Binder design against a DUF6973 domain-containing protein

The target is a DUF6973 domain-containing protein from Dokdonia.

Target sequence: MNVWAVVKSMDFKQLWSLFWLSARHPRFVIPTIRGTRKTVAICNKHYGKKQHLNGPENAFRHALWNMLIVHLSVRRGLPLQRSLAWAKRFTDLHEDFSPNAPLERAMDLHNNRVGRDLITSLCGQDEEQLVTQLLEMVPLSRKRTSLKEIQPCDTILVHLE

Starting minibinder sequence: SDDSSDNIQQLFDALAEIVDEIDDFDFDDDDDDDDDDSSSGVGVMFVLSLALAVSFLYFSNYR

Computed backbone of the complex, before any changes:
């Protein structure tokens, strides 16, 4: 394990932004780290490497990440509206630092929002129930081929492949 | 195996375990006001910030 190699691979602006984000919102940090770990583990179990492509599995990955960050924040007593705002700010920042094409970025932002909308409607359910609900949306996801087709009013997952 | 990806995963797993230990001891609100150990608070903040930063890399590694 080489901490310096990992830290050196990171953009200074990214490190600075995340440091101050965590300093301003310390109560959200632990549920975010736990939510990230759980998201990756669940996606590894269900989809393996497909989760990293531009298909429905990646849509699930992004939606689940937002769902679990909010879910775990609310379970720690943080208010829902603040938890939604935090998840949006954190995952938007992730997309800002990601070297994705504009259409990939739009896909990811859309699926992040779908996850936040879904957890809002499923408040009170446990993690296993949330995962089950989101898994059922995966076969219903729609392929999109342009920015114009990714509409903010849609409640479905979208993918590019 | 990609050494960068393995380093990110190993670091994140180590940080996540440290965060779990911190959560067990320090973040229950137990009126511990008479302990003036400010360097302990700074160390925790550094670990949490680093864990949050590494979580970006861990999630986005490959996409």

All structures and binding effects here are computed predictions, not measurements.

Q: Compared with the starting design, our first reference, does the Q10E, M45A candidate have improved binding?

A: No, predicted binding is on a par, and the reference stays. E10 loses glutamine's contact with target M1. A45 keeps target A23 and trades S22 for F19, so the long methionine seems dispensable.

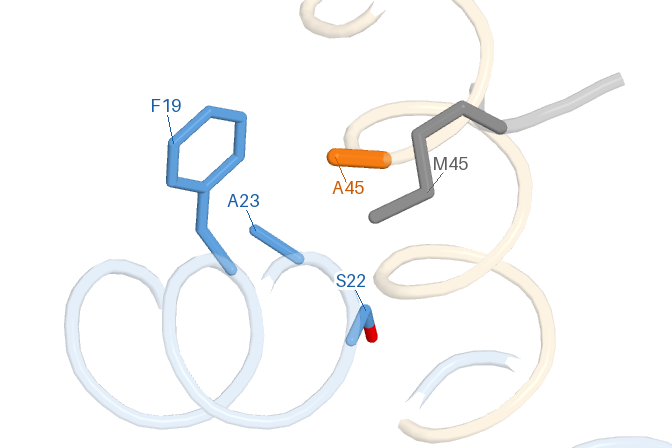
M45A is shown with target F19, S22 and A23, the old side chain in gray, the new in orange and target residues in blue. Here and below, any dashes link polar atoms that lie close in one sampled model; the text counts only contacts that most of the models share.

Q: Is the binder worse than the reference after F27V, D28P, F46L and L48Y?

A: No, it is predicted to bind better, and all four replacements carry forward. In the second helix, L46 reaches target F19 where phenylalanine had no steady contact, and Y48 adds target P26 to leucine's V29. Aromatic rings often sit well against proline. These gains may explain the result, since loop positions 27 and 28 hold no lasting contact before or after.

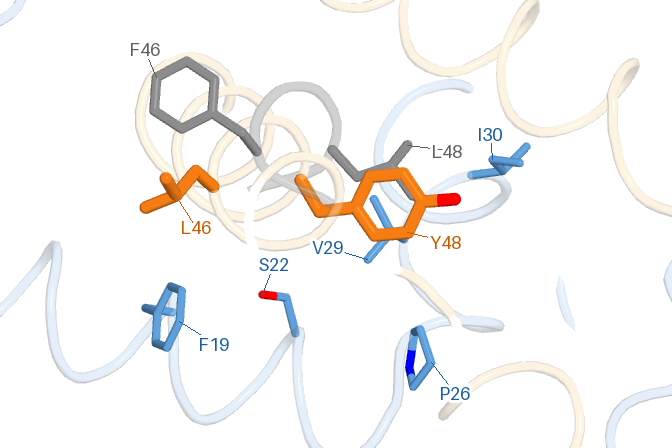
L48Y and F46L are shown with target F19, P26 and V29.

Q: Which word fits binding with F12A and L57M: stronger or weaker?

A: Weaker, by a large predicted margin. F12, in the first helix, lies against target I33, T36 and R37, and alanine loses all three. Position 57 shifts from target M10 to V6. The missing ring is the likelier cause, though neither replacement is tested alone.

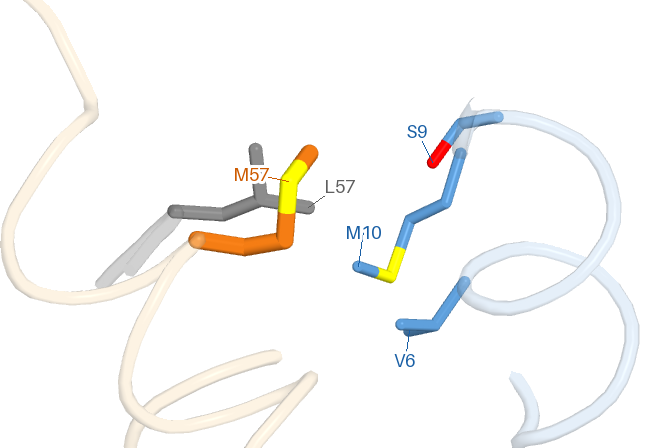
L57M is shown with target V6, S9 and M10.

Q: Suppose we swap in L11F, F12Y, V19M and A53F. Is that an upgrade?

A: No, a large predicted downgrade. F11 loses leucine's hold on target M1, V3 and V6, and M19 only grazes target I30. These losses may outweigh Y12's new hydrogen bond to the target I33 backbone and F53's added contacts with target Q14 and L18.

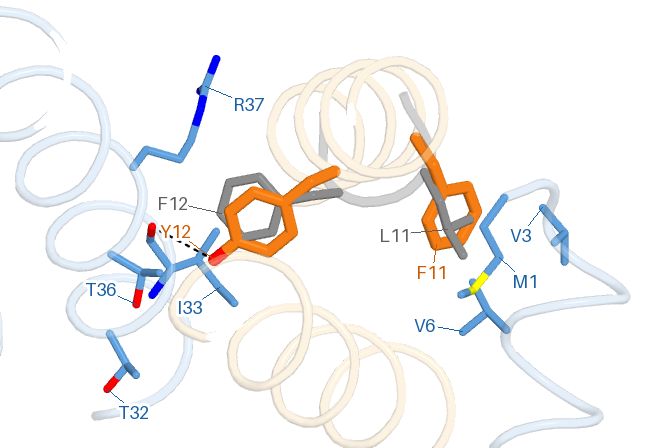
F12Y and L11F are shown with target M1, V3, V6, I33, T36 and R37.

Q: How do F12Y and Y48L alter the interaction?

A: The modelled interaction is diminished. Y12 keeps phenylalanine's contacts and again bonds to the target I33 backbone, while L48 gives up target P26. That fits a useful role for Y48, but accommodating a hydroxyl at position 12 could also carry a cost.

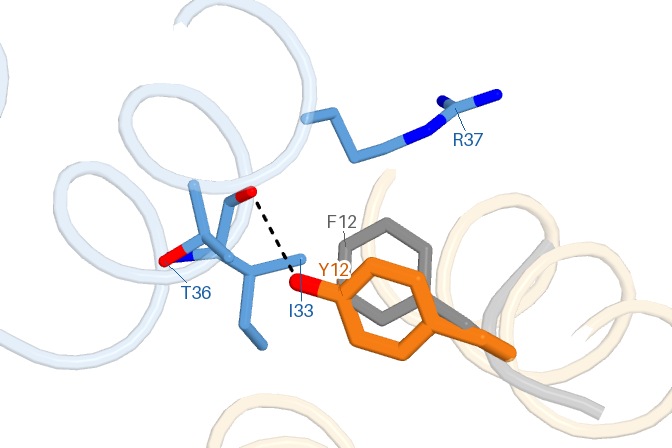
F12Y is shown with target I33, T36 and R37.

Q: Is this binder improved by D20E and S60D?

A: It appears so in the prediction, and this candidate becomes the reference. E20 preserves the salt bridge to target R34. S60 only brushes target H52, R61 and H94, whereas D60 rests against H94 and hydrogen-bonds to it, a plausible source of the gain. Nearby, binder N61 and Y62 engage target H52, while binder R63 loses contacts.

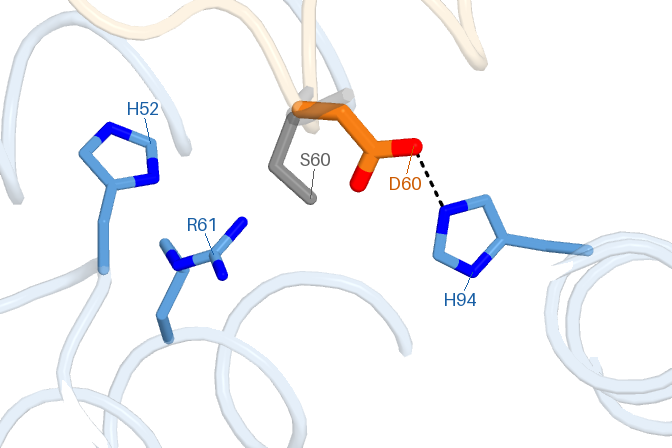
S60D is shown with target H52, R61 and H94.

Q: Against this reference, does the Q10L, V19W, P28S, A51W candidate have improved binding?

A: No, predicted binding declines sharply. W19 keeps target I30 but loses I33, while W51 lies against both. L10 settles on target M1, and position 28 remains unengaged. Two tryptophans may crowd one hydrophobic patch, but the contacts alone do not explain the drop.

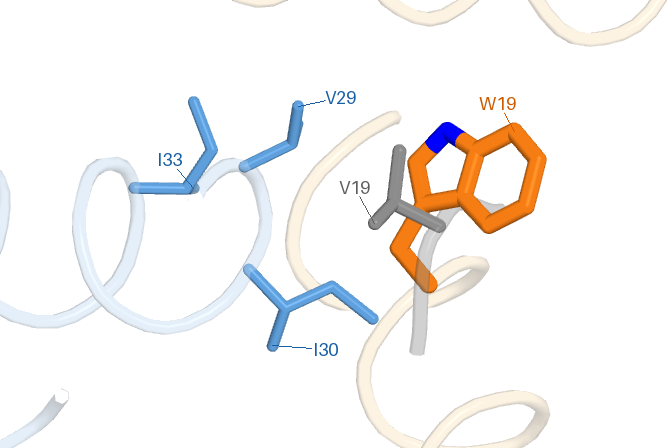
V19W is shown with target V29, I30 and I33.

Q: Is the binder worse after Q10M, F12W, M45S and F59H?

A: Yes, it is expected to bind far worse. F59 nestles among target T39, R61, H62, W65 and H94. Histidine adds a hydrogen bond to R61 but retains only that residue and W65, suggesting that a smaller, polar ring fills the site poorly. The others may contribute: W12 keeps its partners with more bulk, S45 trades target A23 for a backbone hydrogen bond with S22, and binder position 10 loses its faint contact.

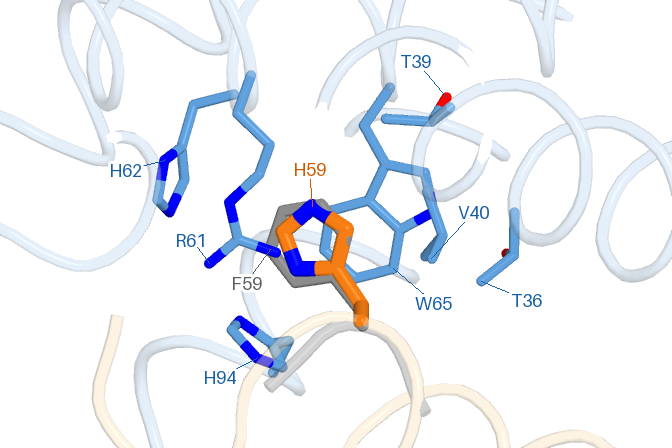
F59H is shown with target T39, R61, H62, W65 and H94.

Q: With V19A, E20Q, L46Y and Y58R, is binding stronger or weaker?

A: Much weaker, as computed. Neutral Q20 loses the salt bridge to target R34, and A19 scarcely reaches target I30 and I33. Y46 and R58 still meet target F19 and V40, respectively, but bring polar groups to nonpolar partners. Any of these could contribute.

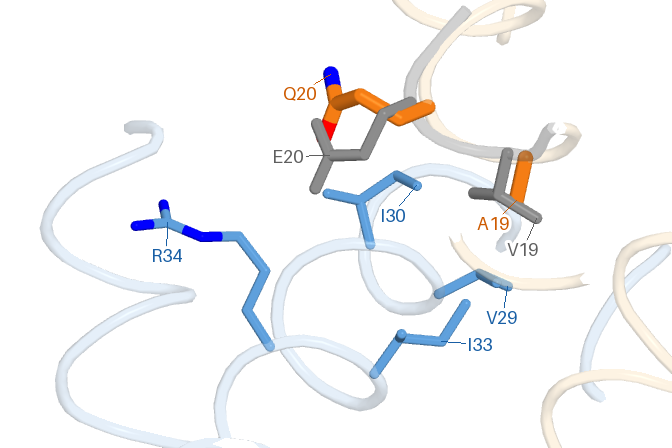
V19A and E20Q are shown with target I30, I33 and R34.

Q: Would swapping in Q10E, A16E, E20D and M45A be an upgrade?

A: No, the prediction is more of a wash. E16 adds a salt bridge to target R37, D20 keeps the one to R34, and A45 retains target F19 and A23. E10 has no steady partner. The extra charge pair brings no evident net benefit.

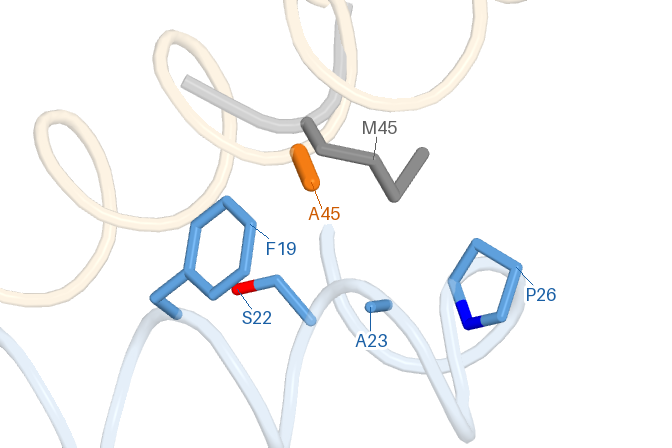
M45A is shown with target F19, S22, A23 and P26.

Q: How do S49L, A53F, F56Y and Y62Q alter the interaction?

A: They leave predicted binding essentially unaltered. L49 adds target L15, and F53 adds target V6 and L15. Y56 loses target L93 but hydrogen-bonds to the F90 backbone, and Q62 stays on target H52. Binder L46 and L50 lose their contacts, perhaps offsetting the gains.

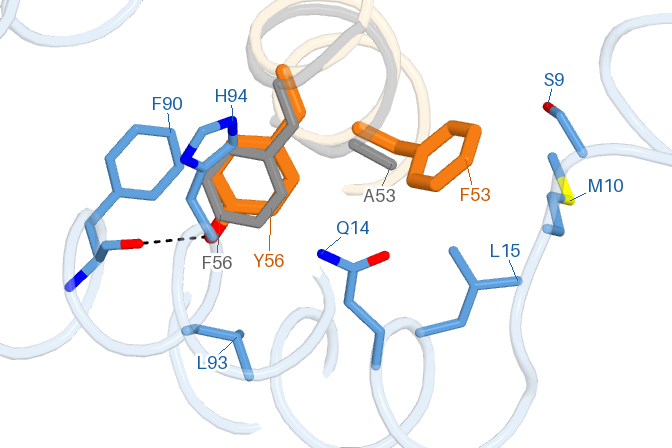
F56Y and A53F are shown with target M10, Q14, L15, F90, L93 and H94.

Q: Is this binder improved by N7E, A16E, S55T and L57K?

A: It appears not; computed binding hardly changes. E7 settles against target N2, E16 pairs with target R37, and T55 keeps target T36. K57 still lies along target M10, as lysine's long carbon chain allows, and hydrogen-bonds to S9. These positions seem tolerant of polar side chains.

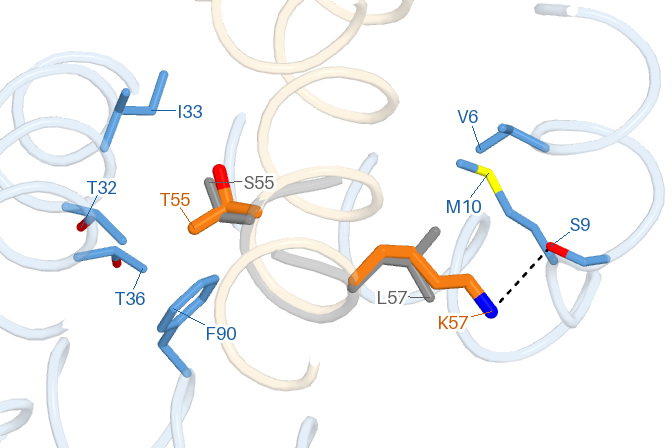
S55T and L57K are shown with target S9, M10 and T36.

Q: Compared with the reference, does the F12D, E20I, P28Q, F59Q candidate have improved binding?

A: No, predicted binding declines steeply. No reliable bound arrangement emerges, so the new contacts are unknown. Besides altering the loop, the replacements remove two well-packed rings and the acid that pairs with target R34, probably too much to lose together.

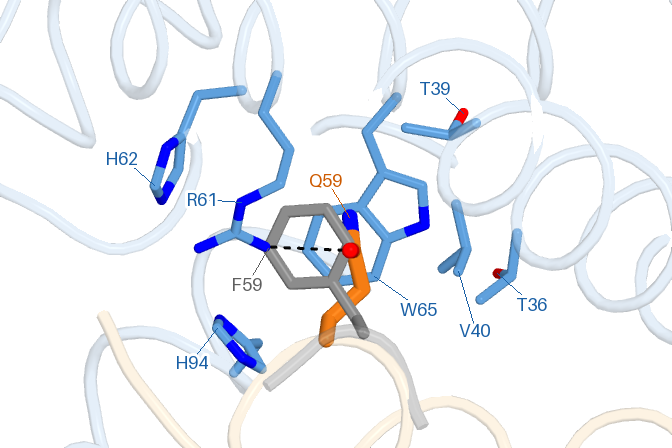
F59Q is shown with target T39, R61, H62, W65 and H94.

Q: Is the binder worse after V19S and F59W?

A: No, it is predicted to bind about the same. W59 keeps target R61, H62, W65 and H94 and exchanges T39 for T36, so a large aromatic seems acceptable. S19 nearly loses target I30 and I33, which cautions against blaming the earlier V19A candidate's decline on alanine alone.

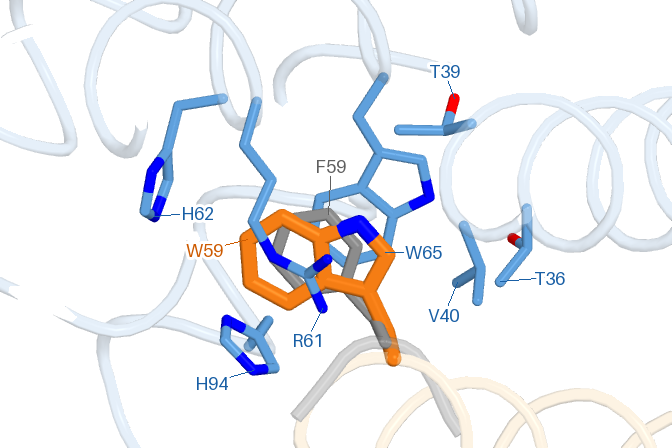
F59W is shown with target T36, R61, H62, W65 and H94.

Q: Which word fits binding with Q10I, V19L, D29Y and L52F: stronger or weaker?

A: Weaker, in the prediction. F52 adds target S22 and I33 to leucine's contacts, Y29 meets target R27, L19 keeps valine's partners, and I10 has none. However, binder F56 loses target Q14 while gaining F97, and binder F59 loses target T39. Bulk at position 52 may shift the helix, though the contacts give no clear explanation.

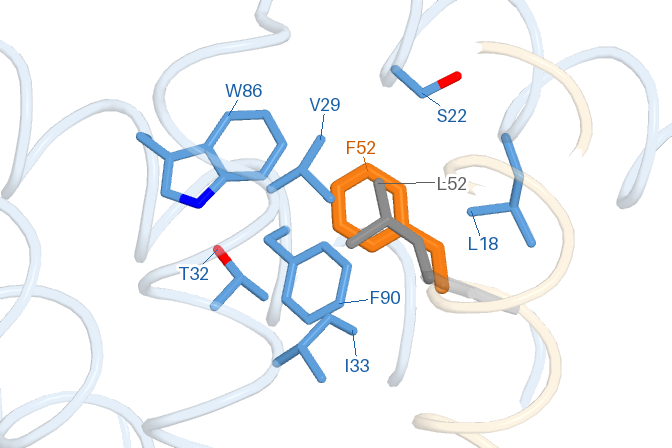
L52F is shown with target L18, S22, V29, T32, I33, W86 and F90.

Q: Suppose we swap in A16L and D29T. Is that an upgrade?

A: No, modelled binding is about equal. L16 rests on target I33 and R37, which alanine only skims, but binder D13 loses its salt bridge to R37, possibly cancelling the gain. T29 drops a faint contact with target R27.

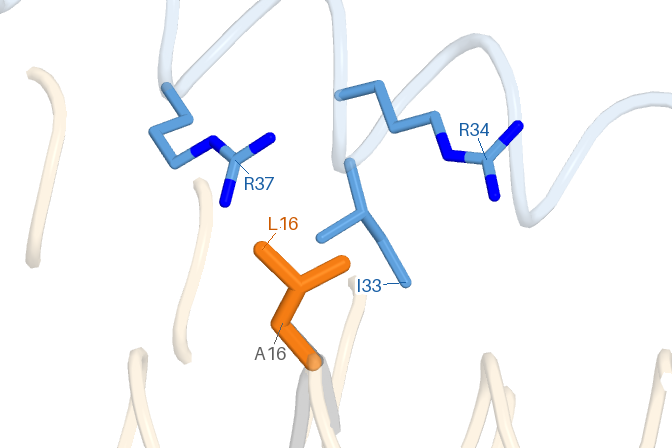
A16L is shown with target I33, R34 and R37.

The best design overall carries F27V, D28P, F46L and L48Y, followed by D20E and S60D. It is predicted to bind far better than the start, with a confidently modelled interface.

Final sequence: SDDSSDNIQQLFDALAEIVEEIDDFDVPDDDDDDDDDSSSGVGVMLVYSLALAVSFLYFDNYR

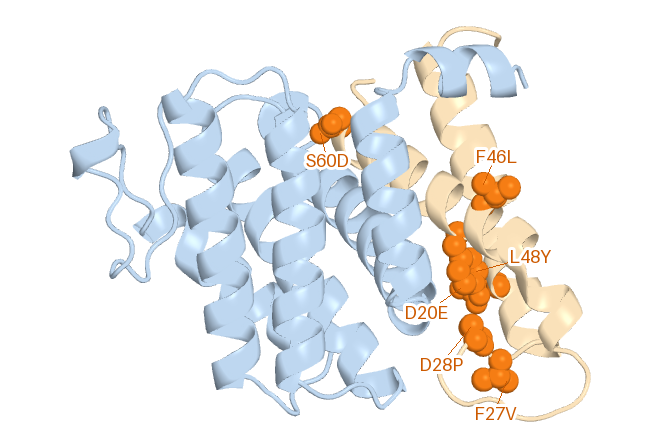
The final complex is shown with the target in pale blue, the binder in pale orange and side chains that differ from the start as orange spheres.

The predictions favor two helices with well-fitted hydrophobic side chains and a few acids, although grouped replacements leave each position's role an inference. On the binder's first helix, they favor L11 against target M1, V3 and V6, phenylalanine at 12 against target I33, T36 and R37, and either acid at 20 facing target R34. Binder D13 and D23 add salt bridges to target R37 and R76.

On the second helix, they favor L46 on target F19, Y48 on target P26 and V29, and L52 with an aromatic at 56 around target L18 and F90. Position 59 suits phenylalanine or tryptophan among target R61, H62, W65 and H94, with D60 bonding to that same H94.

Binder positions 16, 45 and 49 appear tolerant, and extra contacts alone do not ensure better predicted binding. The changes to avoid are those seen only in poorer candidates, notably replacing F12, removing the acid at 20, putting a smaller polar residue at 59, or adding bulk at 11, 19, 51 or 52.